User: How can a small helical protein grip a surface where greasy side chains lie among polar and charged ones? The target is NADP-reducing hydrogenase subunit HndA from Bacteroidota.

Target sequence: MSEDNLKTPIYICMGSSCFSKGSKNLVVIINNLIEQYQLQSLVDFRGKRCFDKCAEGPNLQIGDTIYNHVTPENVGPIILNYFNIHENSNSD

Starting minibinder, 86 residues: SPSPAAVKELEGLFKELLEAKKNSPEEAQEAGVKFFRRLLKVPEPKEVAKLLKKYDPDAAEWFAEPVDEAGEEDLEKIGLFVKIMN

Predicted complex (target, then binder):
């Protein structure tokens, strides 16, 4: 089962402080990115109730890497870069 | 402040959410939206949400925070959060 379950975990902070700082909007953006790039087989998107650094939130974890001060503007690039997915906006 | 009947109704909806979480993420999402929509309509929703800590302290506290800053326009966002809460 371990090889059949090679999904990369993505955790978003579900703490009350992070929700107020914008995690509520990030969950929508992340869910839409997973659908847009069909990442359902590669990622396991979950909420995490406790990050060690909640004061630096919103926090996002992908695999073993933790990202702080995540925003609606930077969350997409963070995820796409982690999975080496290129946007075609720069091909001009 | 909120009526005993409203508190009892919210207790029921919260228990339905906790059972739905055992079944599937989609059922949890639906039950969470139903619970939060009702929660928004009581006079002191943060205080009512905190009363539900006896059933699940993490989930109850999580709902207590957004109720001050969320409205019906946030129900879809709340549902997505409930879906991934597990």
């Amino acid at each position: 089962m371990s090889e059949d379950n090679l999904k990369t975990p993505i955790y978003i902070c579900m703490g009350s402080s992070c929700f107020s700082k914008g995690s509520k909007n990030l969950v929508v953006i992340i869910n839409n990115l997973i659908e847009q790039y069909q990442l359902q087989s590669l990622v396991d998107f979950r909420g995490k109730r406790c990050f060690d650094k909640c004061a630096e939130g919103p926090n996002l974890q992908i695999g073993d890497t933790i990202y702080n001060h995540v925003t609606p503007e930077n969350v997409g690039p963070i995820i796409l870069n982690y999975f080496n997915i290129h946007e075609n906006s720069n091909s001009d | 402040s909120p009526s005993p009947a409203a508190v009892k109704e919210l207790e029921g909806l919260f228990k339905e959410l906790l059972e739905a979480k055992k079944n599937s993420p989609e059922e949890a999402q639906e039950a969470g939206v139903k619970f939060f929509r009702r929660l928004l309509k009581v006079p002191e929703p943060k205080e009512v949400a905190k009363l539900l800590k006896k059933y699940d302290p993490d989930a109850a506290e999580w709902f207590a925070e957004p109720v001050d800053e969320a409205g019906e326009e946030d129900l879809e966002k709340i549902g997505l959060f409930v879906k991934i809460m597990n």

Advisor: It has to cover nonpolar surface without stranding polar groups away from water. Here the target presents M14, F19, V27 and F45 near S16, K24 and R49, facing the binder's fourth and fifth helices. All structures and outcomes here are computed, with no experimental test.

User: The starting design is the reference, and each step alters the binder. What about I78->F/M85->D? I78 rests on target F19, M85 on target M14.

Advisor: The pair is predicted to weaken binding, and no reliable pose emerges. Extra bulk or a charge beside nonpolar surface could be responsible.

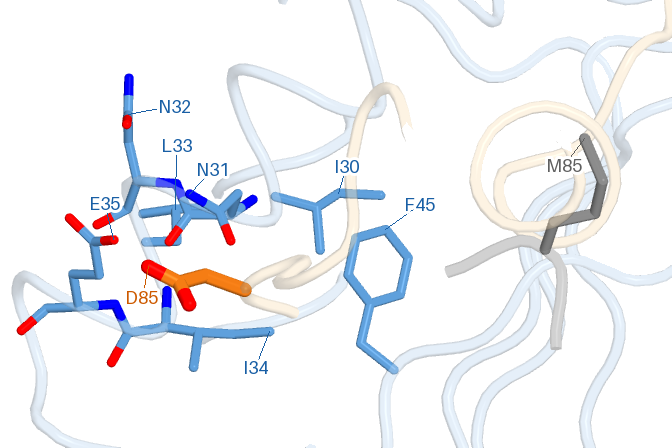
M85->D laid onto the earlier pose near target N31, E35 and F45, with the old side chain gray, the new one orange and target residues blue. Each close-up shows one of several predicted models, with close polar atoms joined by dashes; only those that persist from model to model count as bonds in the text.

User: And E65->F/P66->L/K77->Q? E65 touches target S16, P66 target F19, and K77 lies against target K24 and V28 while hydrogen-bonding to N25.

Advisor: The modelled interface improves, making this the reference. F65 only grazes target S16, while L66, Q77 and binder A70 all meet target F19, and binder F81 reaches target I12. Fuller burial of F19 may help, though no single replacement can be credited.

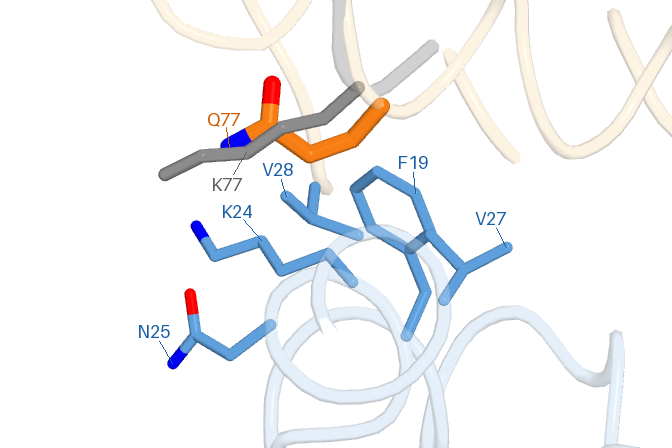
K77->Q with target F19, K24, N25 and V28.

User: What does F81->M do? The ring contacts target I12, M14, F19, S23, K24 and V27.

Advisor: It is expected to reduce affinity. Methionine loses target I12 and S23, and binder L80 slips off target V27. A flexible chain probably fills this hollow less well than a ring.

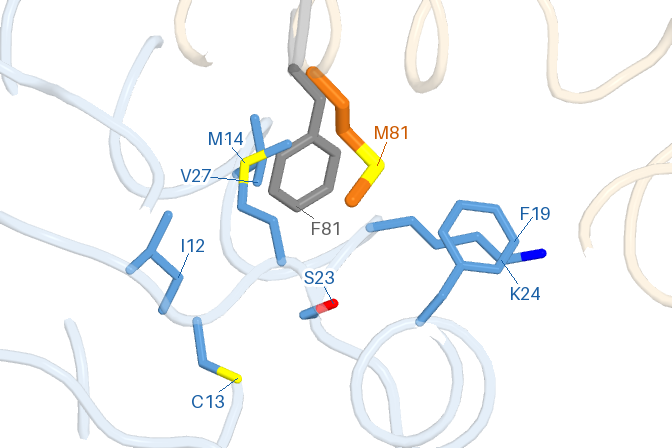
F81->M with target I12, M14, F19, S23 and V27.

User: Q77 touches target F19 and K24. How does Q77->P fare?

Advisor: This variant is more likely to bind, by the model, and becomes the reference. Proline meets target K24 and V28, and binder D74 gains contact with target K24. Near the start of a helix, proline may steady the backbone while supplying a compact nonpolar surface.

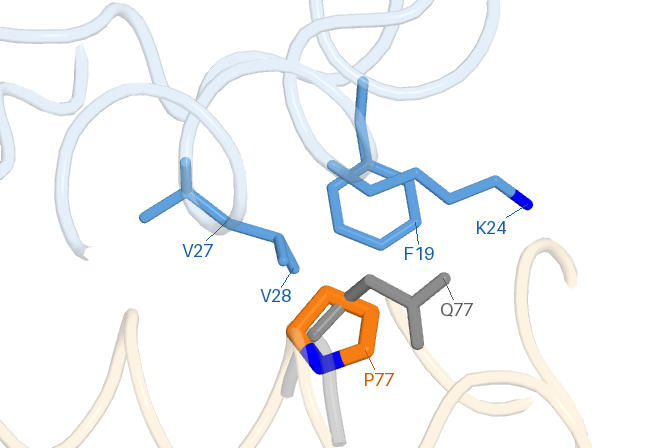
Q77->P with target F19, K24 and V28.

User: What about E69->Q/N86->S? E69 brushes target F19, S20 and K24; N86 has no steady partner.

Advisor: Predicted binding weakens greatly, leaving no dependable pose. Such faint original contacts do not explain the loss.

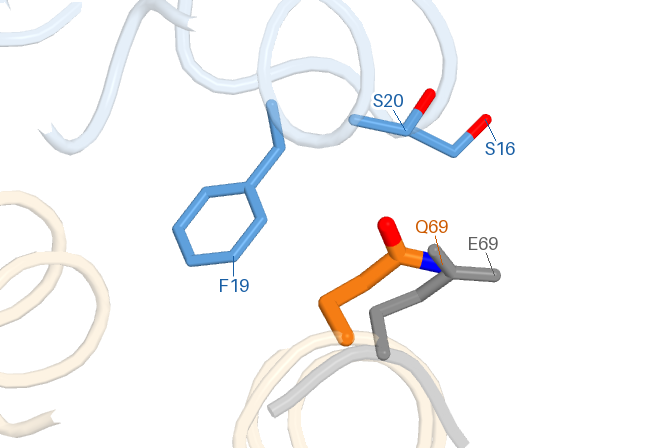
E69->Q laid onto the earlier pose by target S16, F19 and S20.

User: And A59->H/W62->F? A59 makes no lasting contact, and W62 leans on target M14.

Advisor: Expected affinity is about unchanged, so the reference stays. H59 finds no partner, and F62 still covers target M14, suggesting that either aromatic ring serves in this setting.

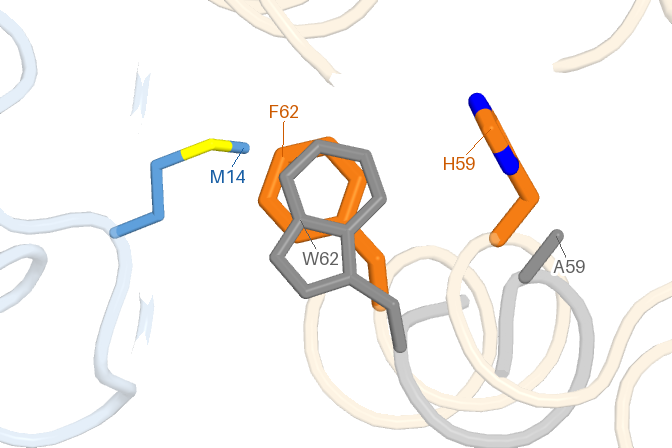
A59->H/W62->F with target M14.

User: Consider D58->E/I84->Q. D58 forms a salt bridge with target R49. I84 lies on target F45, R46 and G47, with a backbone-to-backbone hydrogen bond to G47.

Advisor: The variant is far less likely to bind, by the model, and has no trustworthy pose. A polar amide may be costly to bury against that strand, though the altered salt bridge could also matter.

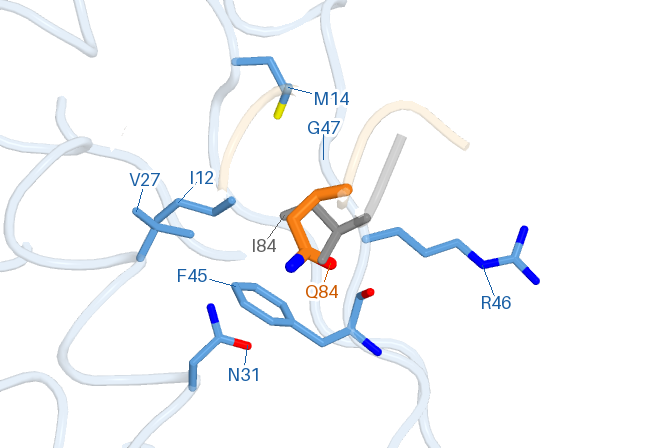
I84->Q with target V27, F45, R46 and G47.

User: How about P77->I/F81->I? P77 touches target K24 and V28, and F81 fills the hollow between target I12, F19 and V27.

Advisor: The modelled interface deteriorates. I77 keeps proline's partners, but I81 loses target I12, S23 and K24. The missing ring is a plausible cause, though losing proline may contribute.

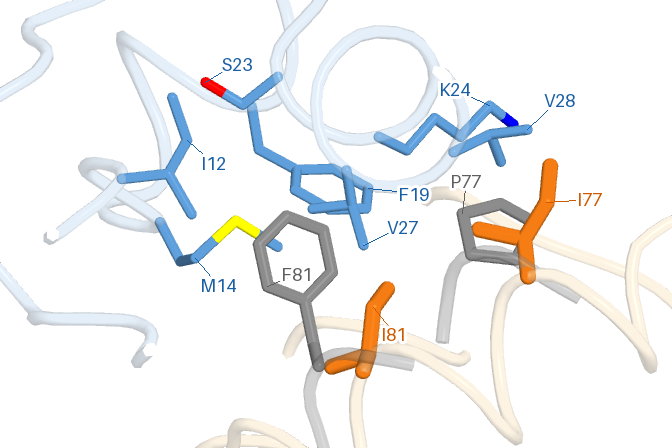
P77->I/F81->I with target I12, F19, K24, V27 and V28.

User: What does F81->H do in that same hollow?

Advisor: A large reduction in affinity is expected. Histidine keeps target M14, F19, K24 and V27 but misses I12 and S23. A ring alone seems insufficient: this one is smaller and brings polar nitrogens into greasy surroundings.

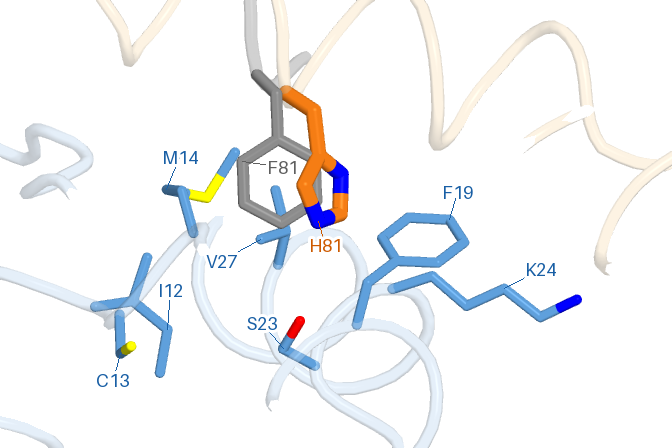
F81->H with target I12, M14, F19, S23 and V27.

User: And D58->E/F65->W? D58 pairs with target R49, and F65 sits against target S16.

Advisor: Predicted binding holds about level, and neither replacement is kept. E58 hardly reaches target R49, while W65 stays on target S16. The salt bridge looks dispensable, which casts suspicion on I84->Q in the earlier pairing.

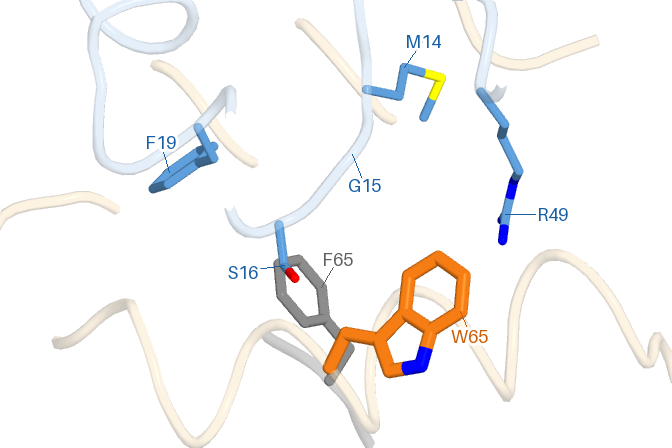
F65->W with target M14, S16, F19 and R49.

User: What about L66->M/E69->V? L66 contacts target F19, and E69 skims target F19, S20 and K24.

Advisor: Together they are predicted to strengthen binding greatly, giving a new reference. M66 and V69 each cover target S16 and F19, and binder P77 now reaches target F19 too. A nonpolar enclosure around that ring is the likely gain, with the credit unresolved between them.

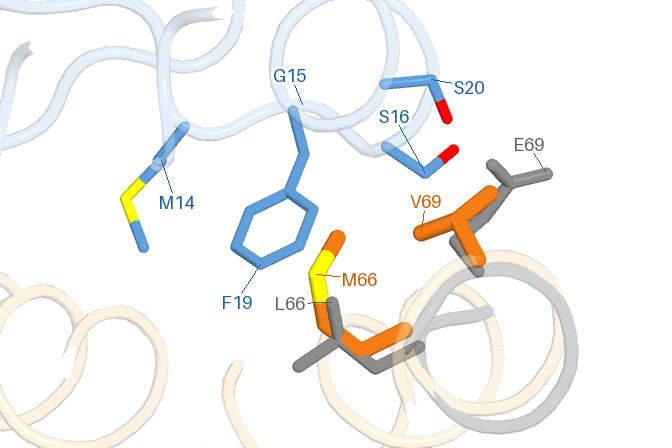
L66->M/E69->V with target S16, F19 and S20.

User: M66 lies over target S16 and F19. What follows from M66->K?

Advisor: The modelled interface deteriorates sharply. Lysine makes no steady contact, and binder D74 and P77 lose target F19. The charged tip probably favors water, opening the enclosure.

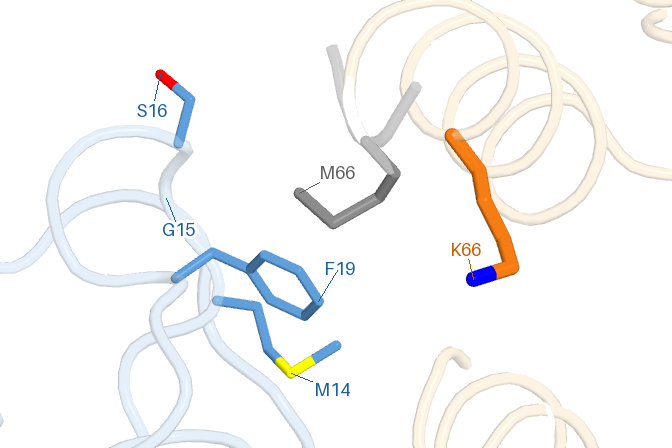
M66->K with target M14, S16 and F19.

User: And E61->V/M66->G/M85->E? E61 grazes target R49, M66 covers target S16 and F19, and M85 touches target M14.

Advisor: Expected affinity falls steeply, with no convincing pose. Glycine removes a packing side chain and can loosen a helix, while glutamate puts charge beside target M14; their effects cannot be separated.

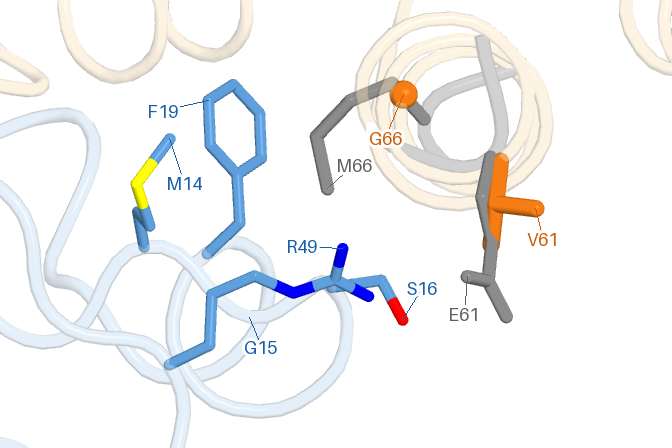
E61->V/M66->G laid onto the earlier pose near target S16, F19 and R49.

User: Consider D74->V/I78->K/I84->L. D74 touches target F19 and forms a salt bridge with target K24, I78 meets F19 too, and I84 sits on the target's F45–G47 strand.

Advisor: By the model, binding becomes much less likely, and the pose is uncertain. Losing the salt bridge or placing lysine against target F19 could each contribute, as could reshaping position 84.

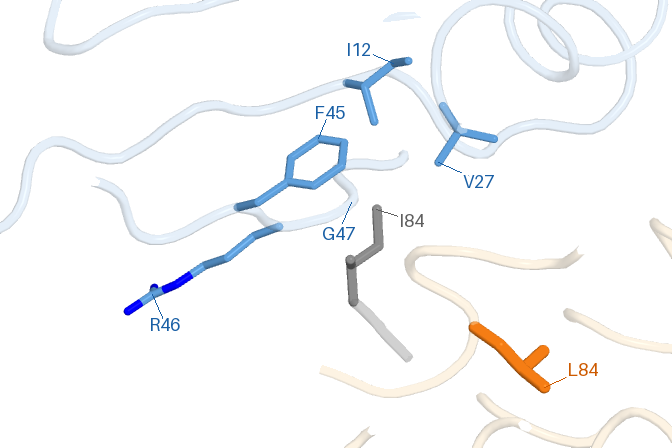
I84->L laid onto the earlier pose by target F45, R46 and G47.

User: What about I84->L/M85->L, where I84 holds that strand and M85 contacts target M14?

Advisor: These are expected to reduce affinity. Both leucines touch target M14, and L84 still lies along the strand, but its backbone hydrogen bond to target G47 is gone. Shape seems to matter as well as greasiness.

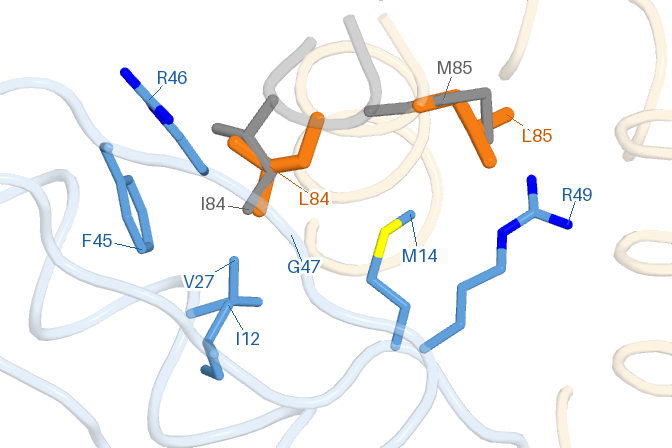
I84->L/M85->L with target M14, F45, R46 and G47.

User: And W62->F/I78->F? In this reference W62 covers target M14 and hydrogen-bonds to its backbone; I78 touches target F19.

Advisor: A severe weakening of binding is predicted, with no reliable pose. I78->F also appeared in an earlier unfavorable pair, so it may crowd target F19. However, phenylalanine cannot make W62's hydrogen bond, which may matter more now.

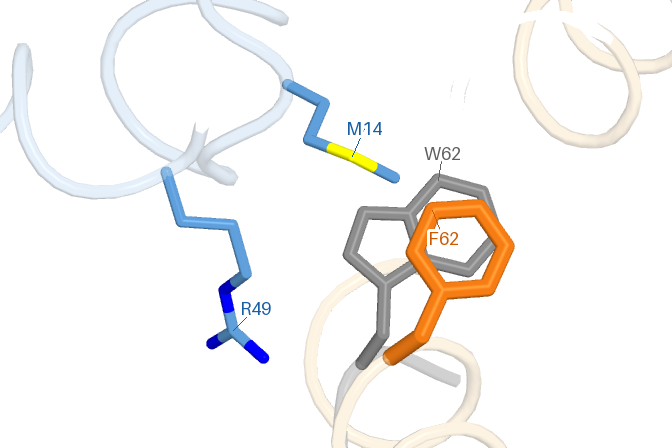
W62->F laid onto the earlier pose with target M14 and R49.

User: How does L80->M/F81->M/I84->V fare? L80 contacts target V27, V28 and N31, F81 occupies its hollow, and I84 lies on the strand.

Advisor: The modelled interface deteriorates badly. M80 keeps its partners, but M81 loses target I12, and V84 packs less against target G47 despite keeping the hydrogen bond. Binder V69 also leaves target F19. Small packing losses may add up.

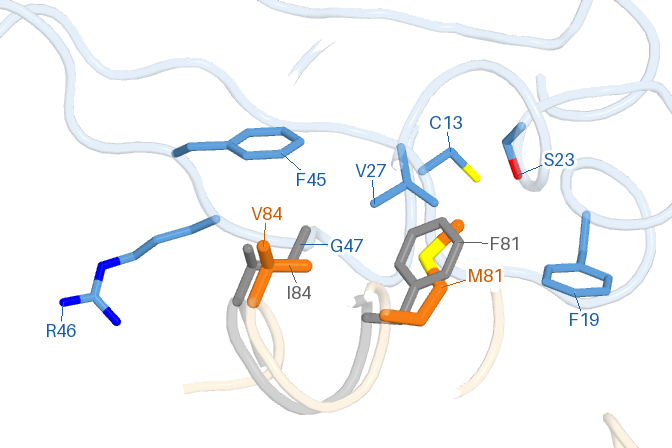
F81->M/I84->V with target F19, V27, F45 and G47.

User: And V69->F/E76->Y? V69 touches target S16 and F19, and E76 target V28.

Advisor: This design is far less likely to bind, by the model. F69 keeps target S16 but loses F19, and Y76 stays on target V28 while binder P77 loses it. The larger rings may displace well-fitted packing.

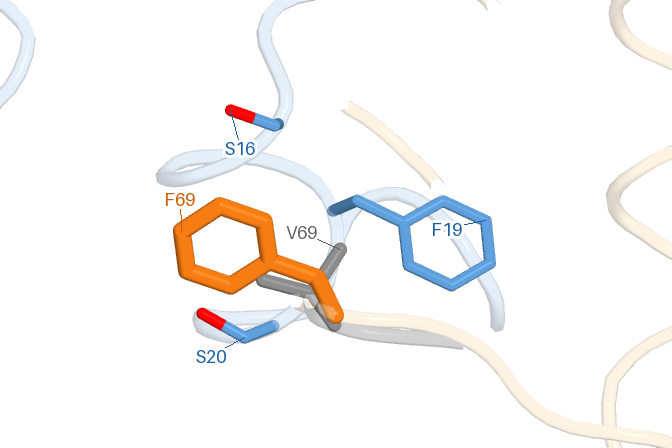
V69->F with target S16, F19 and S20.

User: Which design is best overall?

Advisor: The reference carrying E65->F/P66->M/E69->V/K77->P. It has a confidently modelled interface and is predicted to bind far more strongly than the start.

Final sequence: SPSPAAVKELEGLFKELLEAKKNSPEEAQEAGVKFFRRLLKVPEPKEVAKLLKKYDPDAAEWFAFMVDVAGEEDLEPIGLFVKIMN

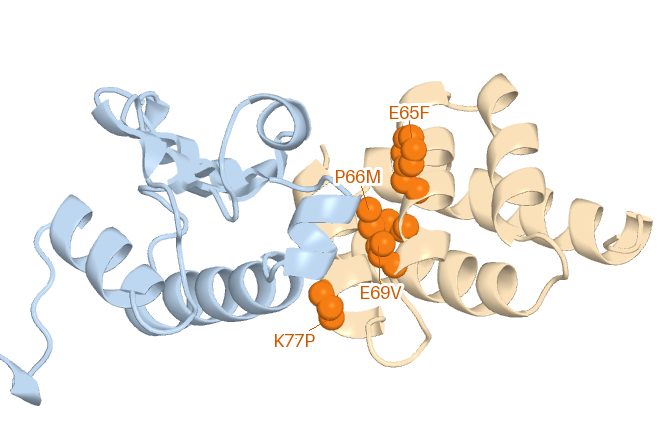
The final complex, with the target pale blue, the binder pale orange and side chains differing from the start as orange spheres.

User: What does this target want from a binder?

Advisor: The predictions favor a close, mostly nonpolar enclosure around target F19, built from binder M66, V69, A70, P77 and I78. They favor phenylalanine at binder 81, reaching target I12, and isoleucine at 84, with its backbone bonded to target G47. Binder W62 and M85 cover target M14, and L80 covers target V27 and V28. At the rim, binder D74 pairs with target K24 and K83 hydrogen-bonds to target N31, though neither is tested alone.

The clearest things to avoid are lysine at binder 66 and methionine or histidine at 81. Combined replacements also caution against charge at 78 or 85, bulky rings at 69 or 78, and polar or reshaped side chains at 84.